# Nanobody substitutions at the surface of a CGNR zinc finger protein

The target is a zinc finger CGNR domain-containing protein from Actinomycetes, possibly a single domain of it. The modelled site is largely helical, with adjoining strands and loops.

Target sequence: MLDACYTESGVQVAVDLANTLKPVKGEDSLETVEQLRDFLDDHPPAWPARPAPRLTRTDLAEVRALRAAVRAVLERASTDAAGTAALINDGLRRARATPALRHDRERWWTEVTADTDRCAAHLAVTTLSALASVIATLGPARLGVCAGQNCRGTFVDLSRNGSKQFCTRACAHRASVAAYRSRRSPR

Starting nanobody (VHH): QVQLVESGGGLVQPGGSLRLSCAASGFPFNYFAMNWVRQPPGKGLEWVSAISGSGRRTYYADSVEGRFTIIRDNDKKMVYLQMTSLKTEDTAVYYCARVIGGKAMREVPEIPPEGQGTQVTVSS

Computed backbone of the complex, before any changes:
Amino acid sequence: MLDACYTESGVQVAVDLANTLKPVKGEDSLETVEQLRDFLDDHPPAWPARPAPRLTRTDLAEVRALRAAVRAVLERASTDAAGTAALINDGLRRARATPALRHDRERWWTEVTADTDRCAAHLAVTTLSALASVIATLGPARLGVCAGQNCRGTFVDLSRNGSKQFCTRACAHRASVAAYRSRRSPR
Amino acid sequence: QVQLVESGGGLVQPGGSLRLSCAASGFPFNYFAMNWVRQPPGKGLEWVSAISGSGRRTYYADSVEGRFTIIRDNDKKMVYLQMTSLKTEDTAVYYCARVIGGKAMREVPEIPPEGQGTQVTVSS
């Protein structure tokens, strides 16, 4: 069983990777190798603590392909069980996902690592293993797309009640204001 | 279990300096970006600063940029907030928090702060 904190970290990476693409706003913050480097710097668990590798356009293309798979999992988990399982299992297989035992001075924990030095493989095991764990332990309905108007941001609901509908408090607030105005409309 | 213990607050005069500390335990610290947030008297939480898990990227609210510096030490599992040129408006309880979920690096966390916080009072 994967460590809960490792799973929480992997969910963060998965959601942030998927949300580098904002299709409603037409923004994509993962178009260059430099943007990929910035993403990796913000999410160090997906790569060993070493000098940053030489990132290439091939790395970028592979990570962008992973982003599409991760986004598809987040969007479809509750409506396409077979497709979701296939995306996750194929991604983990291609990354050569391997169980790993970690420790520091205070604790031991389990996680998943990739048996290769490709950054897309490390991102794949980090993201896909975490999403698999959430689906298996909490259910696929925990993965979702923001219900907010003009926002298709992805999220994972790790709360006890599992009632999250919006990717951020700001999106929830905008939806609440819009609902209030709609109820006051004479039409 | 996850623990975050803030310290280093106190009473200072305007223009003074303080360094806040946050000791982390119970989780793989370097996996998480960290925030400082604060709660001014009678107000809600507001975001102050964030630092990436590696420590290479830092972010600041407009109201504190140029005056505050966030630092982390992954070997010691510590986050610091070096505050200078303090103003009465900086008076608040300060909390450190893990960044969980997307975009939380520049936002108030969706879950309540996990620590007790440390009081900073800037008064003549």
């Amino acid at each position: 069983m994967l460590d809960a904190c490792y799973t929480e970290s992997g969910v963060q990476v998965a959601v942030d990777l998927a949300n580098t693409l904002k299709p409603v706003k037409g923004e994509d913050s993962l178009e260059t190798v430099e943007q990929l480097r910035d993403f990796l710097d913000d999410h160090p668990p997906a790569w060993p603590a070493r000098p940053a590798p030489r990132l290439t356009r091939t790395d970028l293309a592979e990570v962008r392909a992973l982003r599409a798979a991760v986004r598809a999992v987040l969007e479809r988990a509750s409506t396409d069980a077979a497709g979701t399982a296939a995306l996750i299992n194929d991604g983990l297989r291609r990354a050569r996902a391997t169980p790993a035992l970690r420790h520091d001075r205070e604790r031991w924990w389990t996680e998943v690592t990739a048996d290769t030095d490709r950054c897309a493989a490390h991102l794949a095991v980090t993201t896909l293993s975490a999403l698999a764990s959430v689906i298996a332990t909490l259910g696929p309905a925990r993965l979702g797309v923001c219900a907010g108007q003009n926002c298709r941001g992805t999220f994972v609901d790790l709360s006890r009640n599992g009632s999250k509908q919006f990717c951020t408090r700001a999106c929830a607030h905008r939806a609440s204001v819009a609902a209030y105005r709609s109820r006051r409309s004479p039409r | 279990q996850v623990q975050l213990v803030e310290s280093g607050g106190g009473l200072v005069q305007p223009g003074g300096s303080l360094r806040l500390s946050c000791a982390a335990s119970g989780f793989p610290f370097n996996y998480f970006a960290m925030n400082w947030v604060r709660q001014p008297p009678g107000k809600g939480l507001e975001w102050v600063s964030a630092i990436s898990g590696s420590g290479r990227r830092t972010y600041y609210a407009d109201s504190v940029e140029g005056r505050f510096t966030i630092i982390r030490d992954n070997d010691k599992k510590m986050v610091y907030l070096q505050m200078t040129s303090l103003k009465t408006e900086d008076t608040a309880v300060y909390y450190c928090a893990r960044v969980i979920g997307g975009k939380a690096m520049r936002e108030v966390p969706e879950i309540p702060p996990e620590g007790q916080g440390t009081q900073v009072t800037v008064s003549s």

All structures and outcomes come from computational prediction, with no laboratory measurement. Numbering is sequential along each chain and follows no antibody scheme, and residues belong to the binder unless marked as the target's. Each step is compared with the parent sequence, the best design up to that point.

## CDR1 and the base of CDR3

Step 1 combines F27A and V99L. F27 rests against target C5, while V99 only grazes target Q12. Introducing the pair gives a decline in predicted binding, and the parent sequence stays. The variant cannot be placed reliably. Loss of aromatic packing may contribute, but the two effects cannot be separated.

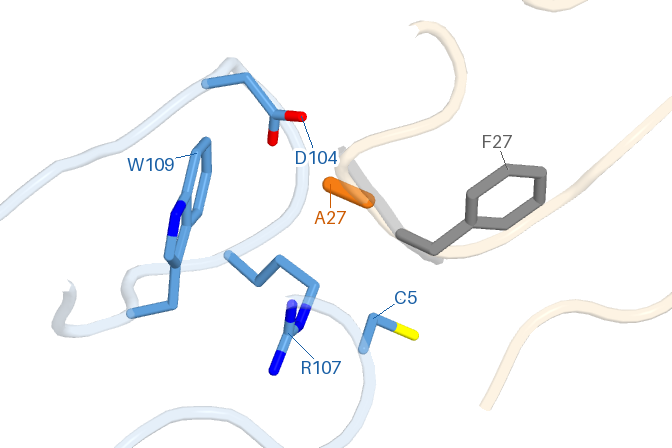
F27A beside target C5, D104, R107 and W109, with the old side chain gray, the new one orange and target residues blue. The close-ups each come from a single predicted structure, whose polar contacts are dashed; the text goes by what most predictions agree on, which may be fewer bonds.

Step 2, G26N, replaces a glycine in slight contact with target C5, E106 and R107. The substitution improves predicted binding and enters the parent sequence. N26 makes a backbone hydrogen bond to target E106, perhaps because a less flexible residue steadies the loop.

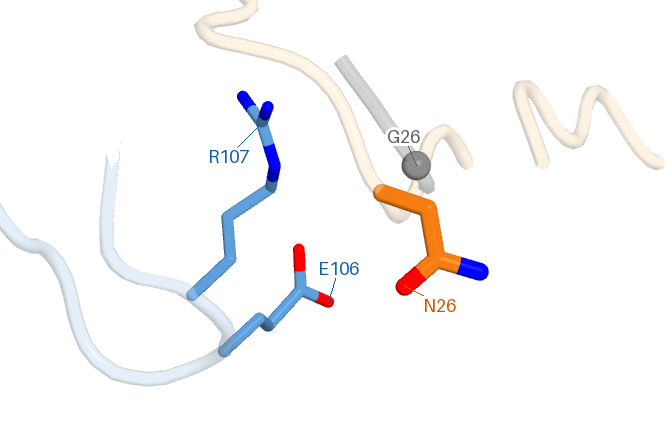
G26N beside target E106 and R107.

## CDR2 and CDR3 against the target helices

Step 3 pairs Y59H with G102I. Y59 hydrogen-bonds to target D42, and the G102 backbone to target Q12. This variant is predicted to bind worse and is set aside. H59 has no stable contact and I102 merely brushes target D16, so either lost bond could account for the decline.

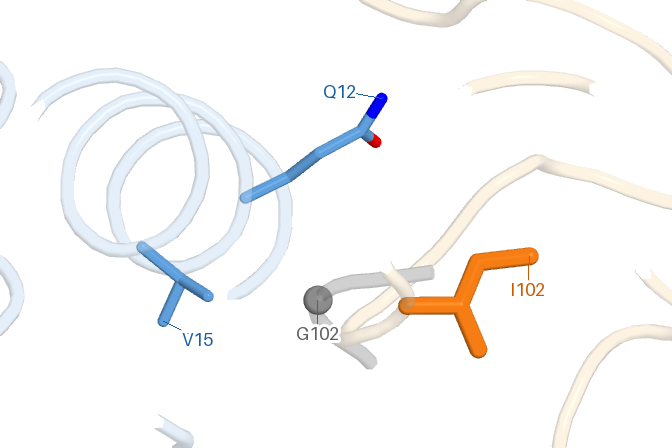
G102I beside target Q12 and V15.

Step 4, Y59N, changes only the tyrosine that bonds to target D42. The result is a decline in modelled binding, and Y59 is retained. N59 makes no lasting contact, probably because it is too short. The K103 backbone bond to target Q12 and the packing of M105 against target D42 also disappear.

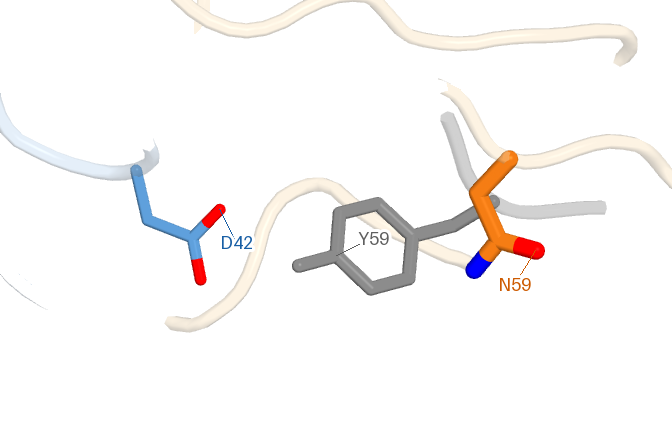
Y59N beside target D42.

Step 5 applies G102N and M105H, where the glycine backbone bonds to target Q12 and the methionine lies against target D42. The pair weakens predicted binding and is dropped. N102 only skims target Q12 and T168, and H105 disengages. E107 gains packing against target R169 and bonds to the backbone of target R169 and A170, apparently too little to compensate.

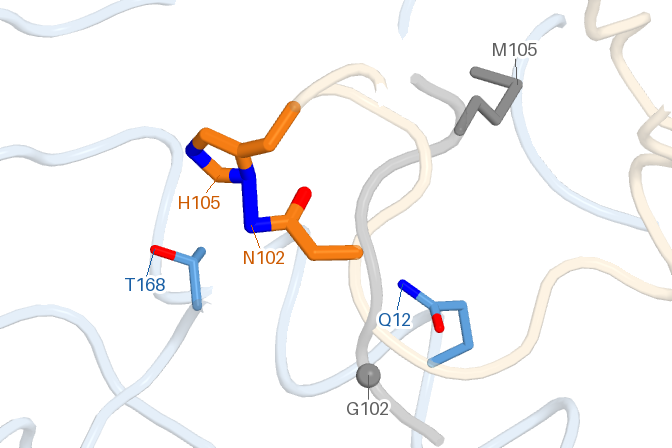
G102N and M105H with target Q12 and T168, the old binder overlaid on the new pose.

## CDR1 and CDR3 around the target's N-terminal region

Step 6 combines N26E and V99Y, at the backbone bond to target E106 and the light contact with target Q12, respectively. The variant is expected to bind worse and is not kept. E26 preserves its bond and Y99 packs against target Q12. However, G102 and K103 lose their backbone bonds to that glutamine, and Y31 its packing against target E111. The bulky tyrosine may displace CDR3, though the new charge could also matter.

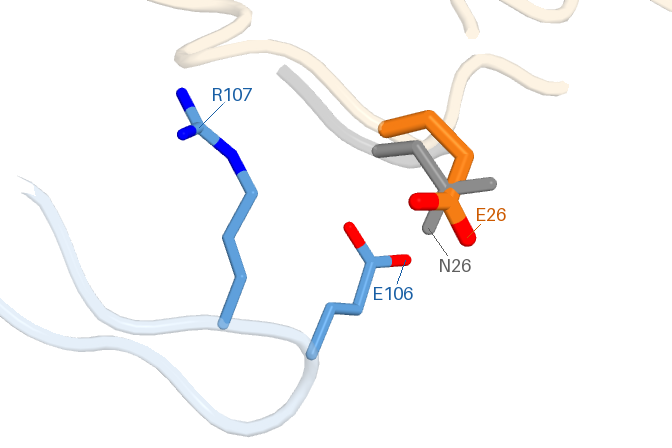
N26E beside target E106 and R107.

Step 7, P28G, removes a proline seated against target C5 and W109. Introducing glycine brings a large decline in predicted binding, so P28 stays. No dependable pose emerges. Proline probably supplies both a nonpolar surface and backbone rigidity, and glycine offers neither.

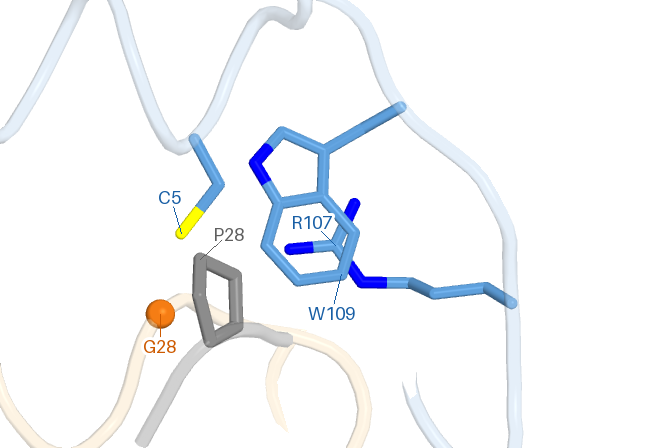
P28G beside target C5, R107 and W109.

Step 8 pairs Y31L with R98K. Y31 packs against target Y6, S9 and E111 and hydrogen-bonds to the latter two, while R98 forms a salt bridge with target E8. The pair greatly weakens predicted binding and is rejected, its placement uncertain. Leucine lacks tyrosine's ring and hydroxyl, and lysine keeps arginine's charge without its geometry, so either could be responsible.

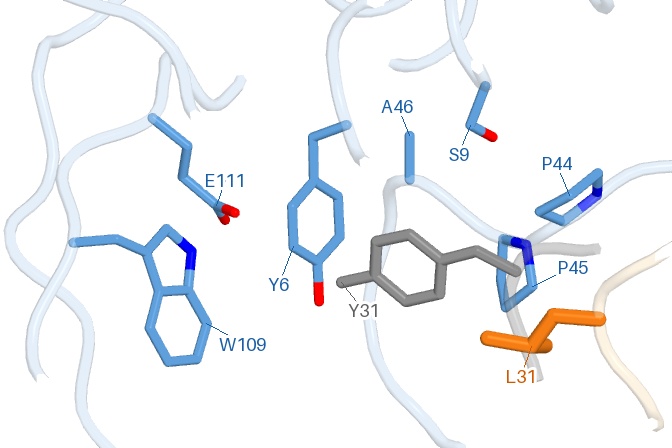
Y31L among target residues including Y6, S9, W109 and E111.

Step 9, G101A, alters a CDR3 glycine whose backbone bonds to target Q12. This variant is predicted to bind far worse, and glycine is retained. The complex is too uncertain to assign contacts. The loop may have no room for a methyl group, or may need backbone angles that favor glycine.

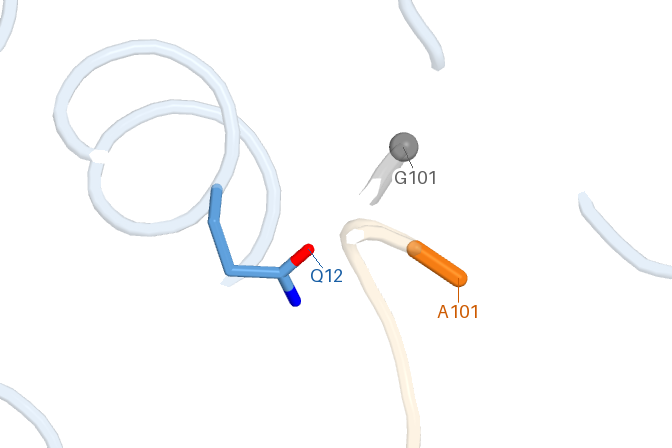
G101A beside target Q12, the variant overlaid on the earlier design's pose.

## Contacts extending to the target's C-terminal region

Step 10 combines N30F and E110R. N30 grazes target P44, and E110 forms a salt bridge with target K164. Introducing both produces a steep decline in computed binding, and neither is kept. No reliable pose results. Charge reversal beside target K164 plausibly causes repulsion, although the added phenylalanine may share the blame.

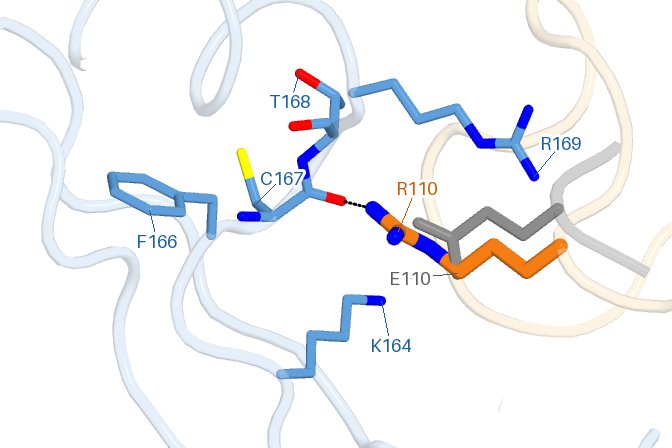
E110R beside target K164, F166, C167, T168 and R169.

Step 11, I100L, changes a residue in marginal contact with target Q12. It weakens predicted binding, and I100 stays. L100 packs against target E8, so the contacts do not explain the decline.

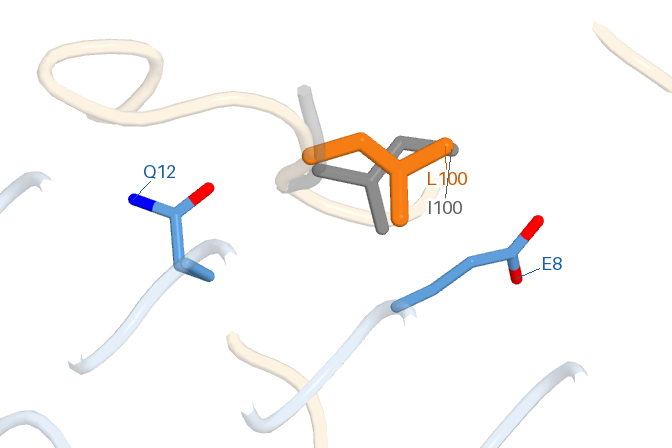
I100L beside target E8 and Q12.

Step 12 pairs Y31M with E107N. Y31 engages target Y6, S9 and E111, whereas E107 scarcely reaches target T168. The variant is modelled as binding far worse and is discarded. Its orientation is unresolved. As in step 8, loss of the tyrosine is a likely cause, but neither step isolates it.

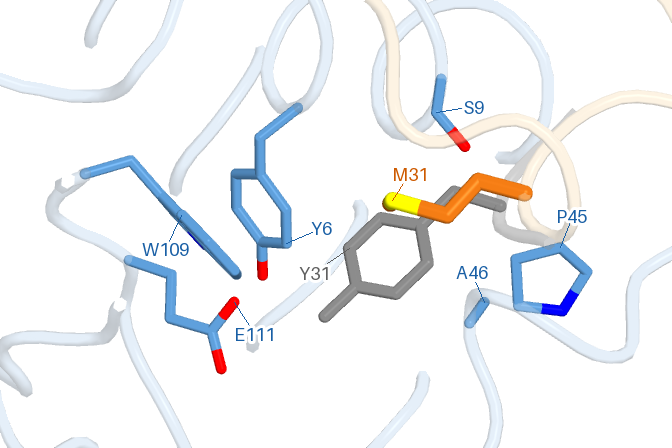
Y31M among target residues including Y6, S9, W109 and E111.

## CDR2 and the acidic helix

Step 13 applies S54Y and G102D. S54 hydrogen-bonds to the backbone of target D41, and the G102 backbone to target Q12. Together they bring a large decline in predicted binding, leaving the parent sequence unchanged. The binder finds no convincing placement. Both substitutions enlarge small residues at close polar contacts, so crowding is plausible.

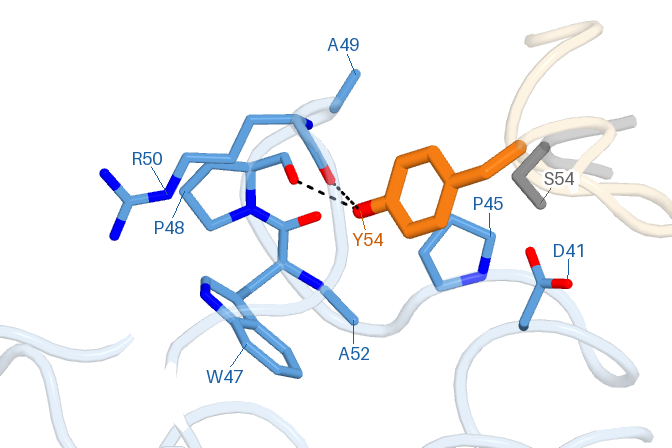
S54Y near target residues including D41, P45 and W47.

Step 14 combines G53F and R57S. G53 lightly touches target D42 and P44. R57 packs against target D38 and D41 and forms salt bridges with target D38 and D42. The pair weakens modelled binding and is not retained. F53 packs against target D41, P44 and P45, but S57 holds no steady contact, and G102 and K103 lose their bonds to target Q12. Lost charge pairing, or a shift forced by the ring, may outweigh the new packing.

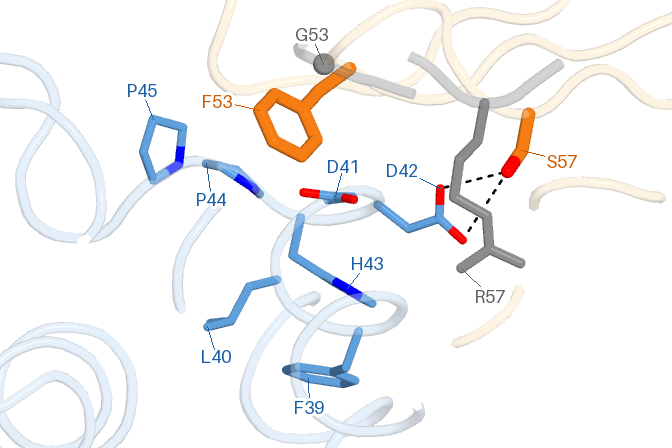
G53F and R57S beside target F39 through P45.

Step 15 places G53V and R57K at the same positions, which face target D42 and its neighbors. This variant is predicted to bind better and becomes the parent sequence. V53 packs against target D42 and P44, and K57 keeps a salt bridge to target D42. That aspartate gains hydrogen bonds from S52, S54 and the V53 backbone, while losing the Y59 bond and S52 packing. Y31 also stops packing against target Y6. Modest bulk with a preserved positive charge seems to suit this helix, though neither substitution is tested alone.

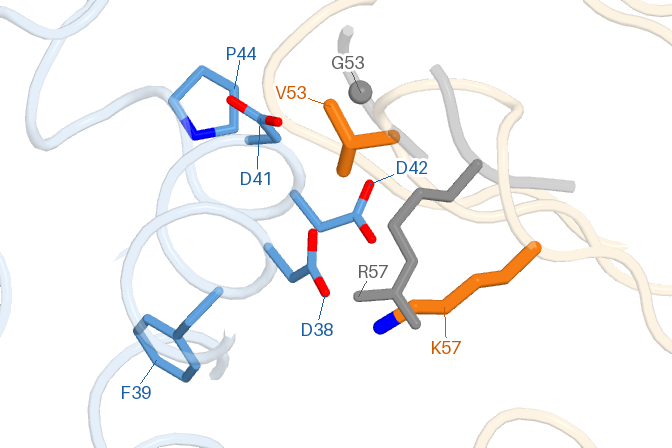
G53V and R57K beside target D38, F39, D41, D42 and P44.

## Packing and charge across the CDRs

Step 16 pairs P28W with R56K. P28 rests against target C5, and R56 both packs and forms a salt bridge with target D41. Introducing the pair gives a sharp decline in predicted binding, and both are dropped. No trustworthy pose is obtained. A need for proline would fit step 7 as well, but R56K may contribute.

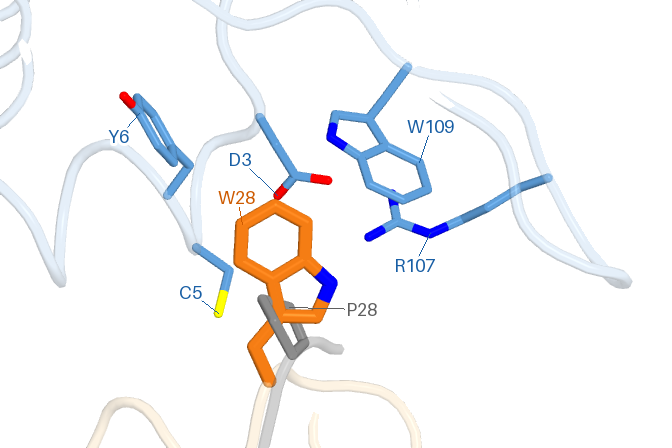
P28W beside target D3, C5, Y6, R107 and W109.

Step 17 combines K103N and A104D. K103 bonds through its backbone to target Q12 but lies near the like charge of target R169, while A104 has no consistent contact. The pair improves predicted binding and is carried forward. N103 brushes target V15, D16 and N19, binder D104 grazes target T168, and E107 gains packing against target R169. Relief of repulsion and a more acidic loop may both help, and their shares are unknown.

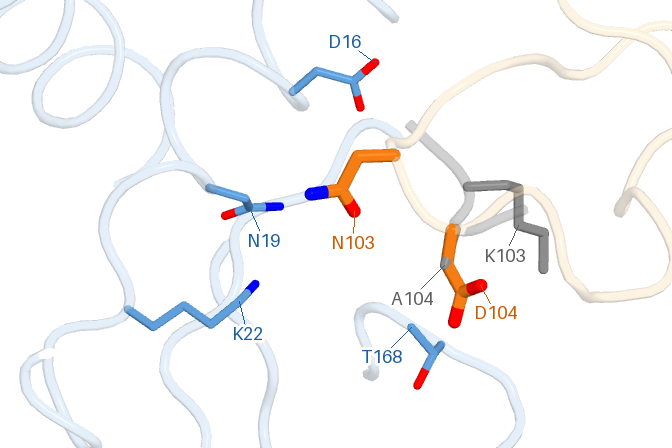
K103N and A104D with target D16, N19, K22 and T168, the old binder overlaid on the new pose.

## The interface as a whole

The highest-ranked design carries G26N, G53V, R57K, K103N and A104D. It is predicted to bind far better than the start, with a confidently modelled interface.

Final sequence: QVQLVESGGGLVQPGGSLRLSCAASNFPFNYFAMNWVRQPPGKGLEWVSAISVSGRKTYYADSVEGRFTIIRDNDKKMVYLQMTSLKTEDTAVYYCARVIGGNDMREVPEIPPEGQGTQVTVSS

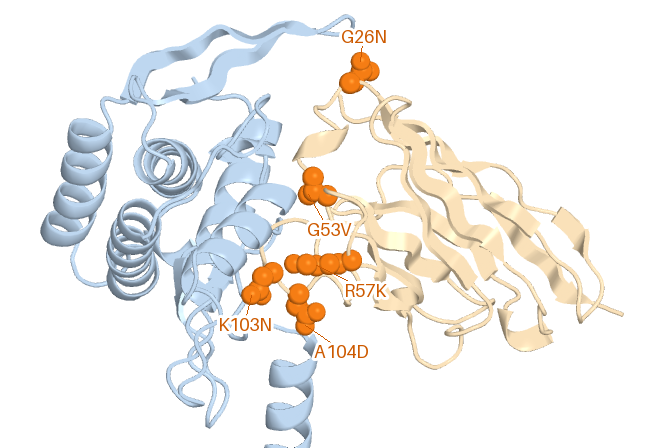
The whole final complex, with the target pale blue, the binder pale orange and side chains that differ from the start as orange spheres.

In CDR1, the predictions favor asparagine over glycine at 26, near target E106, and proline at 28 against target C5. Aromatic Y31 and F32 cover target C5, E8, S9 and E111 between them. In CDR2 they favor serines at 52 and 54 around a compact valine at 53, all bonded to target D42. Basic residues at 56 and 57 pair with the acidic helix, and tyrosine ranks above asparagine at 59, although its bond does not persist. Further salt bridges join K77 to target D104 and E106, R98 to target E8, and E110 to target K164.

In CDR3, the predictions favor isoleucine at 100, glycines at 101 and 102 beside target Q12, and neutral or acidic side chains near target R169. The clearest changes to avoid are removing P28 and enlarging G101. Paired substitutions also argue, less directly, against replacing Y31, adding bulk at 54, 99 or 102, removing the charge at 57, or reversing it at 110.